# Tuning a minibinder against a Salinibacter thioredoxin domain protein

The target is a thioredoxin domain-containing protein from Salinibacter. Its binding site combines an exposed beta strand with neighboring helices and loops, and the binder is a 63-residue miniprotein.

Target sequence: MLSRPASRVAETMISDCLTWLAVLFVVGGLGAETVERAAGQQPAWHDFEEALAVADSTGRFVMVAVYAPWCGWCHKMKDDVYSSTEVRQCLAKNFVTTRLNRDDTDTVYQYQGRRLTPRKLAATFRAEGVPTTVLLSPRGGYVMHLSGFIGPTRLRSLLAYVSTRAYRSVPYEEFRPGAMNCNDRLRRRPD

Starting binder: MDDREQLYTVSDEKSIFFYAFKRDGKYYLKVGKDVREKTLEELEKLKEKYKKMPGVNIIYFGR

Here is the predicted structure of the unmutated complex.
Amino acid sequence: MLSRPASRVAETMISDCLTWLAVLFVVGGLGAETVERAAGQQPAWHDFEEALAVADSTGRFVMVAVYAPWCGWCHKMKDDVYSSTEVRQCLAKNFVTTRLNRDDTDTVYQYQGRRLTPRKLAATFRAEGVPTTVLLSPRGGYVMHLSGFIGPTRLRSLLAYVSTRAYRSVPYEEFRPGAMNCNDRLRRRPD
Amino acid sequence: MDDREQLYTVSDEKSIFFYAFKRDGKYYLKVGKDVREKTLEELEKLKEKYKKMPGVNIIYFGR
Repeated sequence: MLSRPASRVAETMISDCLTWLAVLFVVGGLGAETVERAAGQQPAWHDFEEALAVADSTGRFVMVAVYAPWCGWCHKMKDDVYSSTEVRQCLAKNFVTTRLNRDDTDTVYQYQGRRLTPRKLAATFRAEGVPTTVLLSPRGGYVMHLSGFIGPTRLRSLLAYVSTRAYRSVPYEEFRPGAMNCNDRLRRRPD
Repeated sequence: MDDREQLYTVSDEKSIFFYAFKRDGKYYLKVGKDVREKTLEELEKLKEKYKKMPGVNIIYFGR
């Protein structure tokens, strides 16, 4: 019979394909660990001084997530907002991302000629509560901050407002969410 | 270029409630299309009121 050898070959190829999918799915049990891997769903969190140096050398803005370890809403920001696809895509291209533990009084960073702990840095940025999202210029200068929890669509809009440089010429109230991508450049007025 | 100096916005997840800004040495509150002159003290009191409200976000454009 026939077509049994060819059928076996075809059946073997289909079976191998399904076996491959099943093996990937079983390795996907390990891949569930990969999917849970924070690096795959989190922005690249830098140390604060490293973030400033990278931003300065690459011309990218800095996003500082000010948090405290006890802060449940800070965990939700990390898990649900900074990790969202639309926010991560904007952050990866236009920002260097970092975190400050507002309660840390032991670590010392250099910031604009000063030696400051994360607690003092948070106070310098006027990040009095947590969660707070602070946006800095490529040179590390304060641009703005957001107090409180915010959803991913609204955060992406704020990030685009900064990365497009719209913040230099358009009031935020007039900046339409989704009107510009984070990589777009709003035409600047001459300096 | 818009000559307004932005102070803060107050919003929730769906909409911006109002804006505070400065222009030509005067302070203003904008609610939708309605713009009214305020004192800085009035704008600060309003901001502090909304800082206490759950579900509200405040964006600060300066120190």

The binder's fifth strand pairs with the target strand running from V143 to S147. Beside it, the target's M144, L146, L158 and Y172 form a hydrophobic patch, while its R126, E128, R154, E173 and E174 add charge to the site.

All structures and outcomes here come from a model that predicts and rates the interface, and none has been checked by experiment. Each candidate is made from, and compared with, the best design so far, called the template. Swaps carry forward only when a candidate becomes the template.

## The hydrophobic patch and its rim

The first candidate, I59S in the binder's fifth strand, ranks lower. Isoleucine rests against the target's L146, L158 and Y172, whereas serine only grazes the patch and loses Y172. A small polar side chain probably covers this greasy surface poorly.

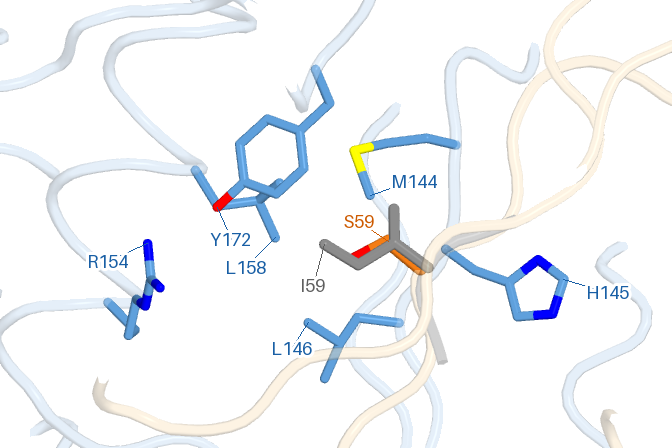
I59S near the target's L146, L158 and Y172, with the old side chain gray, the new one orange and target residues blue. The close-ups each come from a single predicted structure, whose polar contacts are dashed; the text counts only contacts that most of the models share.

With I59Q, predicted affinity falls sharply. Glutamine is long enough to lie against the target's M144, L146 and L158, but it also misses Y172. Placing a polar amide among hydrophobic residues is a likely cost.

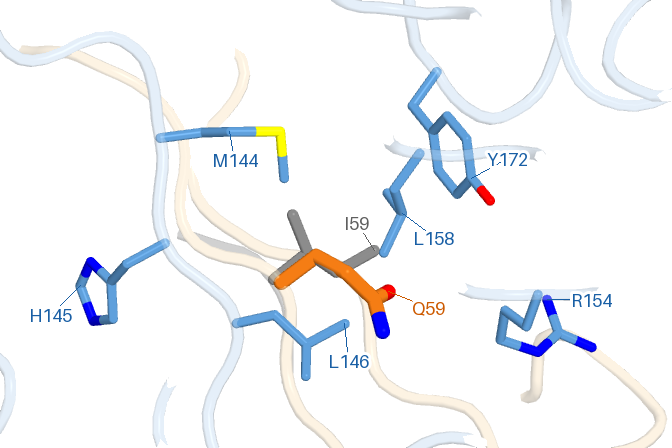
I59Q among the target's M144, L146, L158 and Y172.

R4S, in a loop near the binder's N terminus, is predicted to be harmless. Serine gives up arginine's packing against target P171 and its salt bridge to E174, which suggests that these contacts are dispensable.

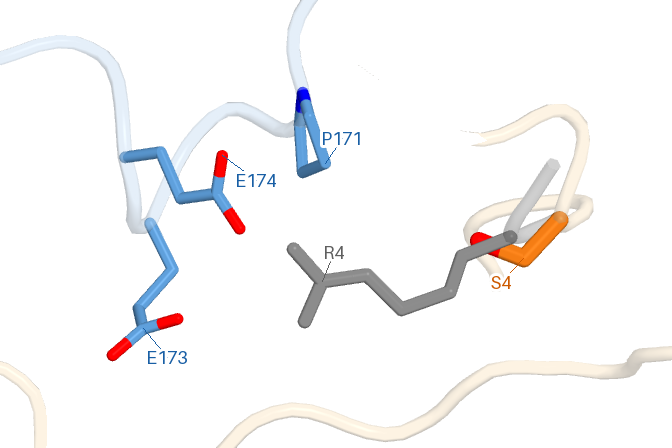
R4S beside the target's P171, E173 and E174.

Combining Q6I in the first strand with I58V in the fifth ranks far lower. Binder Q6 hydrogen-bonds to the target's Y161 and the backbone of Y172, bonds an isoleucine side chain cannot make, while I58 pairs with target S147 through its backbone. The model cannot place this candidate reliably, so its new contacts are unknown.

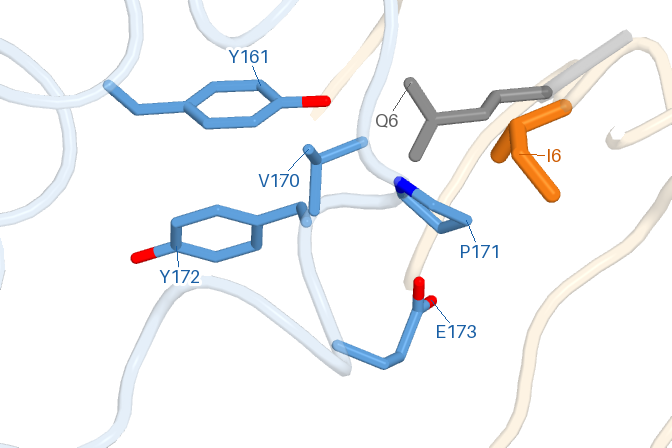
Q6I near the target's Y161, P171 and Y172.

## The target's loops and charged flanks

Swapping N57Q in the fifth strand raises predicted affinity, and this candidate becomes the template. Asparagine leans on target L146, while glutamine hydrogen-bonds to the backbone of F149 and touches I150. Its extra length may help it reach that target loop.

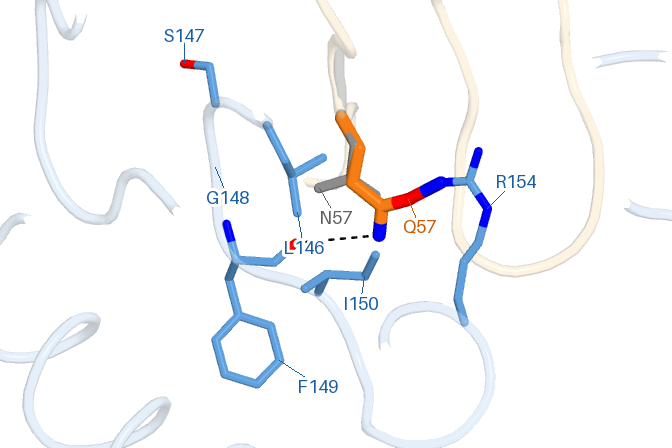
N57Q with the target's L146, F149 and I150.

The pair K33D and K51A is predicted to be harmful. Binder loop position 33 has no lasting target contact either way, but alanine at helix position 51 removes a salt bridge to target E128. That loss is a plausible cause, though the swaps are not tested apart.

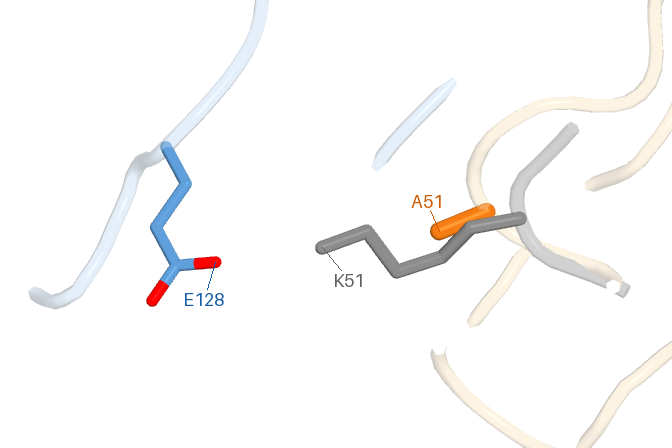
K51A opposite the target's E128.

S11L and Y19A, in the first and second strands, together rank higher and both join the template. Leucine trades a hydrogen bond to target R154 for packing against it, perhaps exploiting arginine's long hydrocarbon stem. Alanine still touches target E173, and binder K30 gains a salt bridge to E174. Either swap could be responsible.

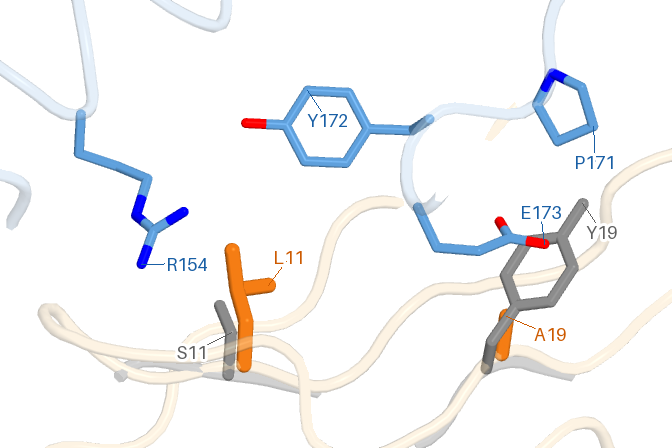
S11L and Y19A with the target's R154 and E173.

## The strand edge and the surface around Y172

Predicted affinity falls steeply with K30F plus Y60N. In the third strand, phenylalanine stays against target E173 but forfeits lysine's salt bridges to E173 and E174. Binder N60 keeps the strand pairing and adds a hydrogen bond to target H145, so the missing positive charge seems the likelier problem.

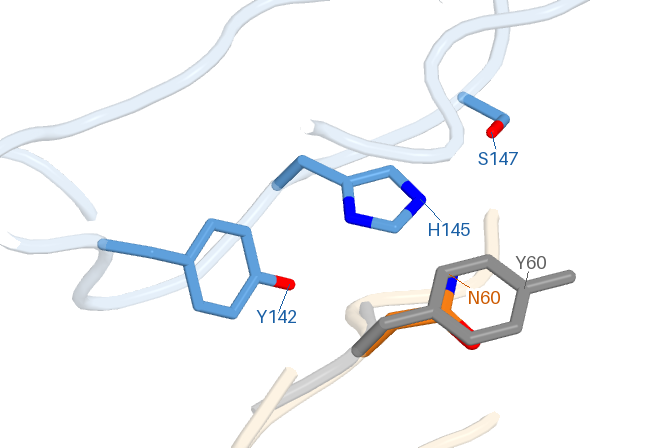
Y60N alongside the target's Y142, H145 and S147.

A candidate carrying E13V and F61I ranks far lower. Binder loop position 13 only brushes the target before and after. In the fifth strand, F61 spans the target's M144 and Y172, while isoleucine reaches only M144, hinting that the broad aromatic ring matters.

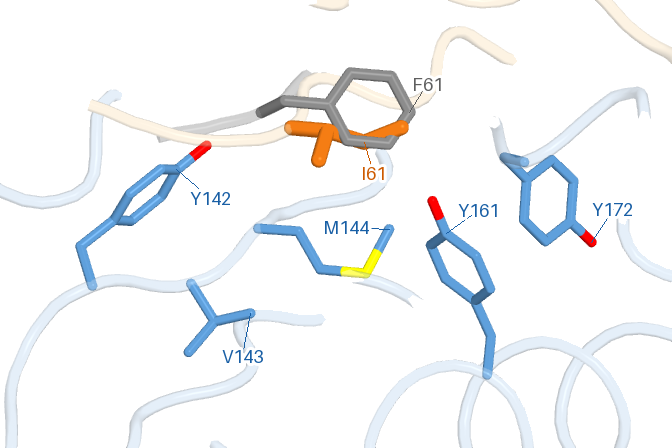
F61I near the target's M144 and Y172.

Q6F with S15F lowers predicted affinity. Phenylalanine at binder position 6 still meets target P171 but loses the hydrogen bonds to Y161 and Y172, and binder R4 lets go of P171 and E173. Position 15 hardly reaches target R154 in either form, so the losses around Q6 are the more likely explanation.

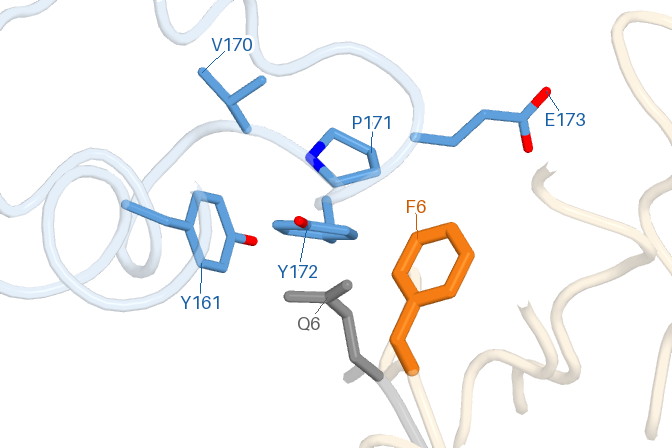
Q6F beside the target's Y161, P171 and Y172.

Together, R4Y and D12Q are predicted to be very harmful. Tyrosine lies along the target's S169, V170 and P171 without arginine's salt bridge to E173, and binder position 12 loses its backbone hydrogen bond to target R154. Binder I58 also stops pairing with target S147, suggesting a wider shift in how the binder sits.

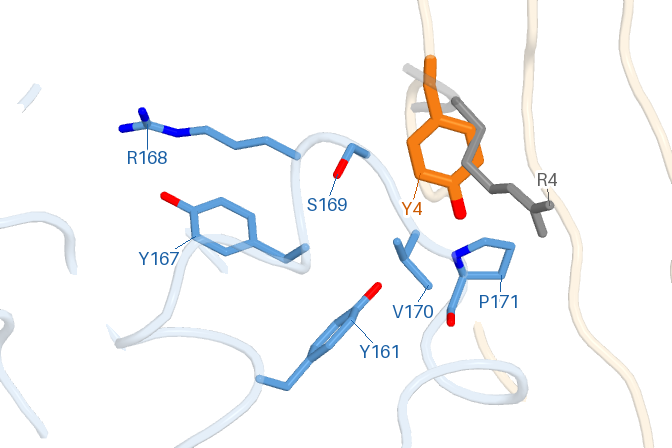
R4Y near the target's S169, V170 and P171, with the old binder overlaid on the new pose.

## Along the paired strands

D12N combined with Q57N ranks higher and becomes the template. Binder position 12 sheds a negative charge and keeps its backbone bond to target R154. The restored N57 leaves target L146, touches I150 and hydrogen-bonds to the backbone of S147 and G148 as well as F149. This network may help, but asparagine ranks below glutamine in the starting design, so either its value depends on context or D12N supplies the gain.

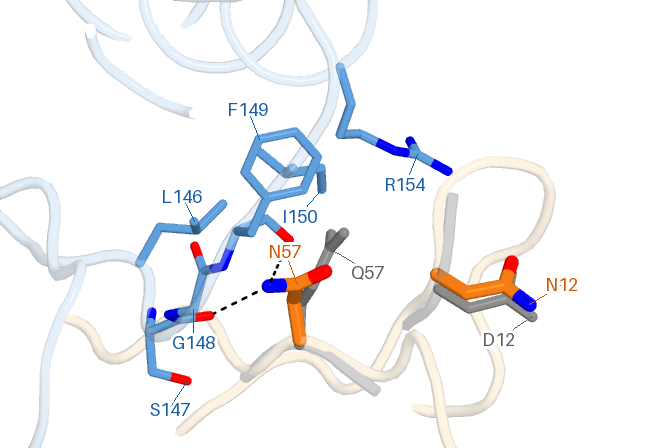
Q57N and D12N with the target's S147, G148, F149 and R154.

I58V plus Y60E leaves predicted affinity about level. Both positions keep their backbone pairing, though valine loses an additional hydrogen bond to target S147 and glutamate adds a salt bridge to R126 and a hydrogen bond to H145. The backbone may matter most here, or the effects may cancel. Valine's tolerance in this setting also casts suspicion on its earlier partner, Q6I.

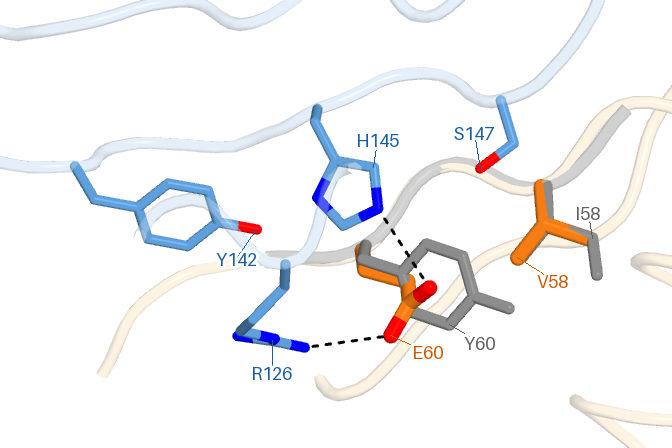
Y60E and I58V facing the target's R126, H145 and S147.

G62A, just past the fifth strand, ranks about the same. Alanine preserves the backbone pairing with target V143 and adds packing against Y142 and V143, apparently too little to matter.

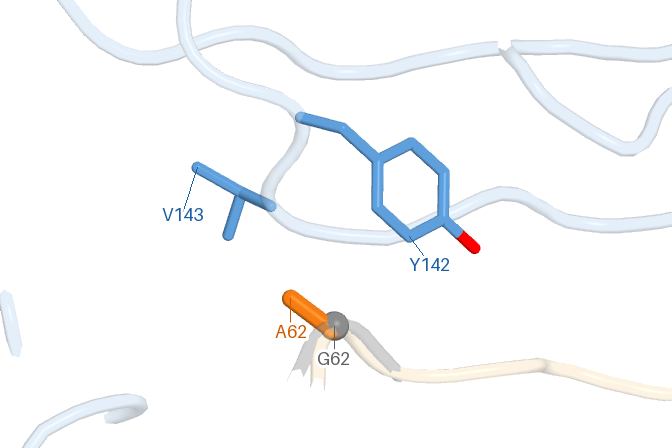
G62A next to the target's Y142 and V143.

## Around the target's R154

In the second strand, S15D is predicted to be neutral. An acid might be expected to attract target R154, but aspartate, like serine, only skims it and forms no salt bridge.

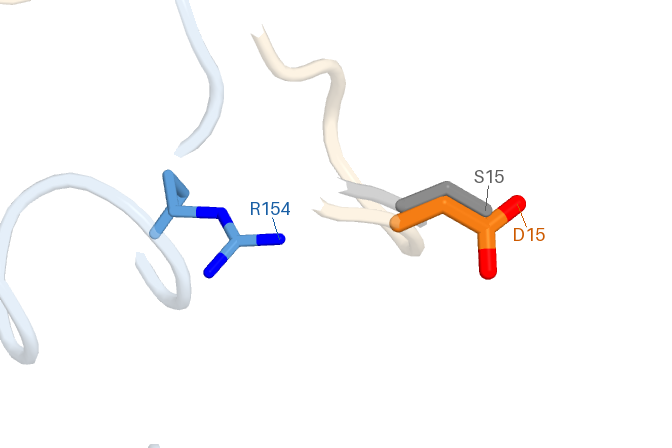
S15D near the target's R154.

With L11S and I58L, predicted affinity falls. Serine gives up most of leucine's contact with target R154. Binder L58 keeps the strand pairing, but positions 57 and 58 each lose a hydrogen bond to target S147. Both regions could contribute.

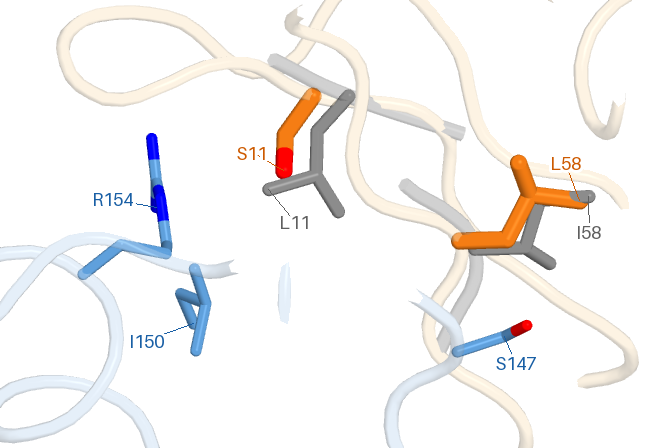
I58L and L11S with the target's S147, I150 and R154.

L11Y on its own ranks far lower. Tyrosine still rests on target R154 and also reaches I150, while binder I58 loses a hydrogen bond to S147. The contacts do not readily explain so large a drop, though the ring may be too bulky here.

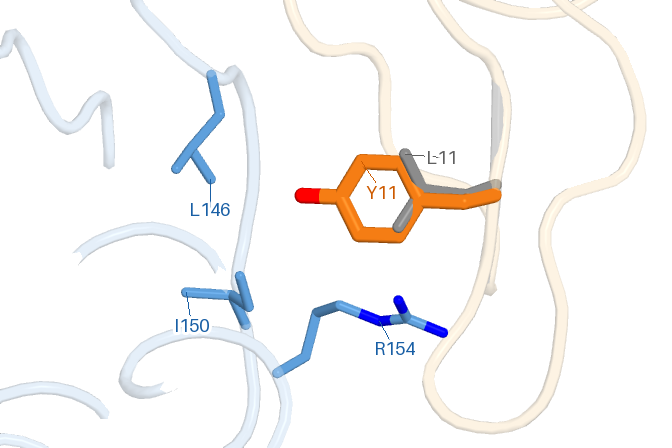
L11Y beside the target's I150 and R154.

The loop swap E13A leaves the ranking essentially unchanged. Alanine loses glutamate's hydrogen bond to the backbone of target G151 and just brushes R154, so that bond seems to add little. This also points toward F61I as the trouble in the earlier pairing with E13V.

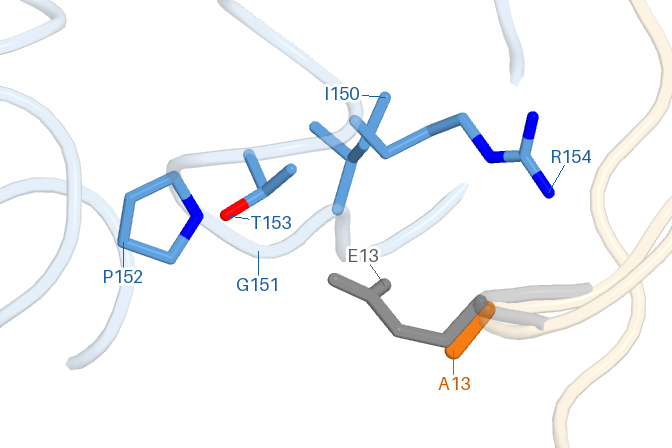
E13A near the target's G151 and R154.

## What this target wants from a binder

The best design is the template formed by D12N and Q57N. It differs from the start by S11L, D12N and Y19A, ranks far higher, and has a confidently predicted interface.

Final binder: MDDREQLYTVLNEKSIFFAAFKRDGKYYLKVGKDVREKTLEELEKLKEKYKKMPGVNIIYFGR

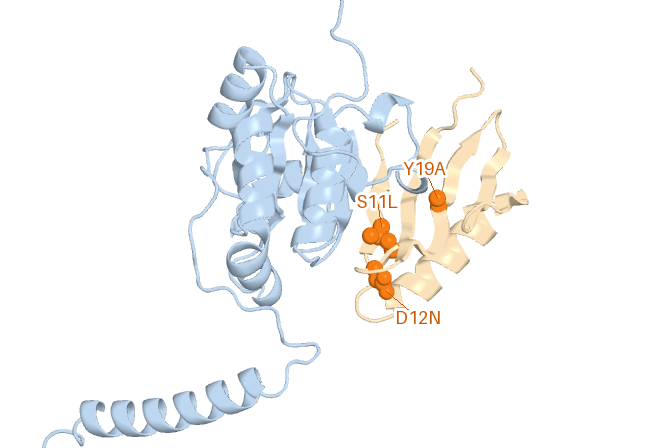
The final complex, with the target pale blue, the binder pale orange and side chains that differ from the start as orange spheres.

The predictions favor a binder whose backbone at positions 58, 60 and 62 pairs with the target's exposed strand, with some freedom in those side chains. Between them, they favor hydrophobic isoleucine at 59 and probably an aromatic ring at 61, covering the target's M144, L146, L158 and Y172. An amide at binder position 57 suits the target backbone around F149, and a medium-sized hydrophobic residue at 11 suits target R154.

Paired swaps give less certain support to binder Q6 for hydrogen bonding, K30 opposite the target's E173 and E174, K51 opposite its E128, and asparagine and alanine at binder positions 12 and 19. The predictions argue against polar residues at 59, tyrosine at 11, hydrophobic replacements for Q6, removing those lysines, and swaps that loosen the strand pairing. Small side chains at binder positions 4, 13 and 15 make little predicted difference.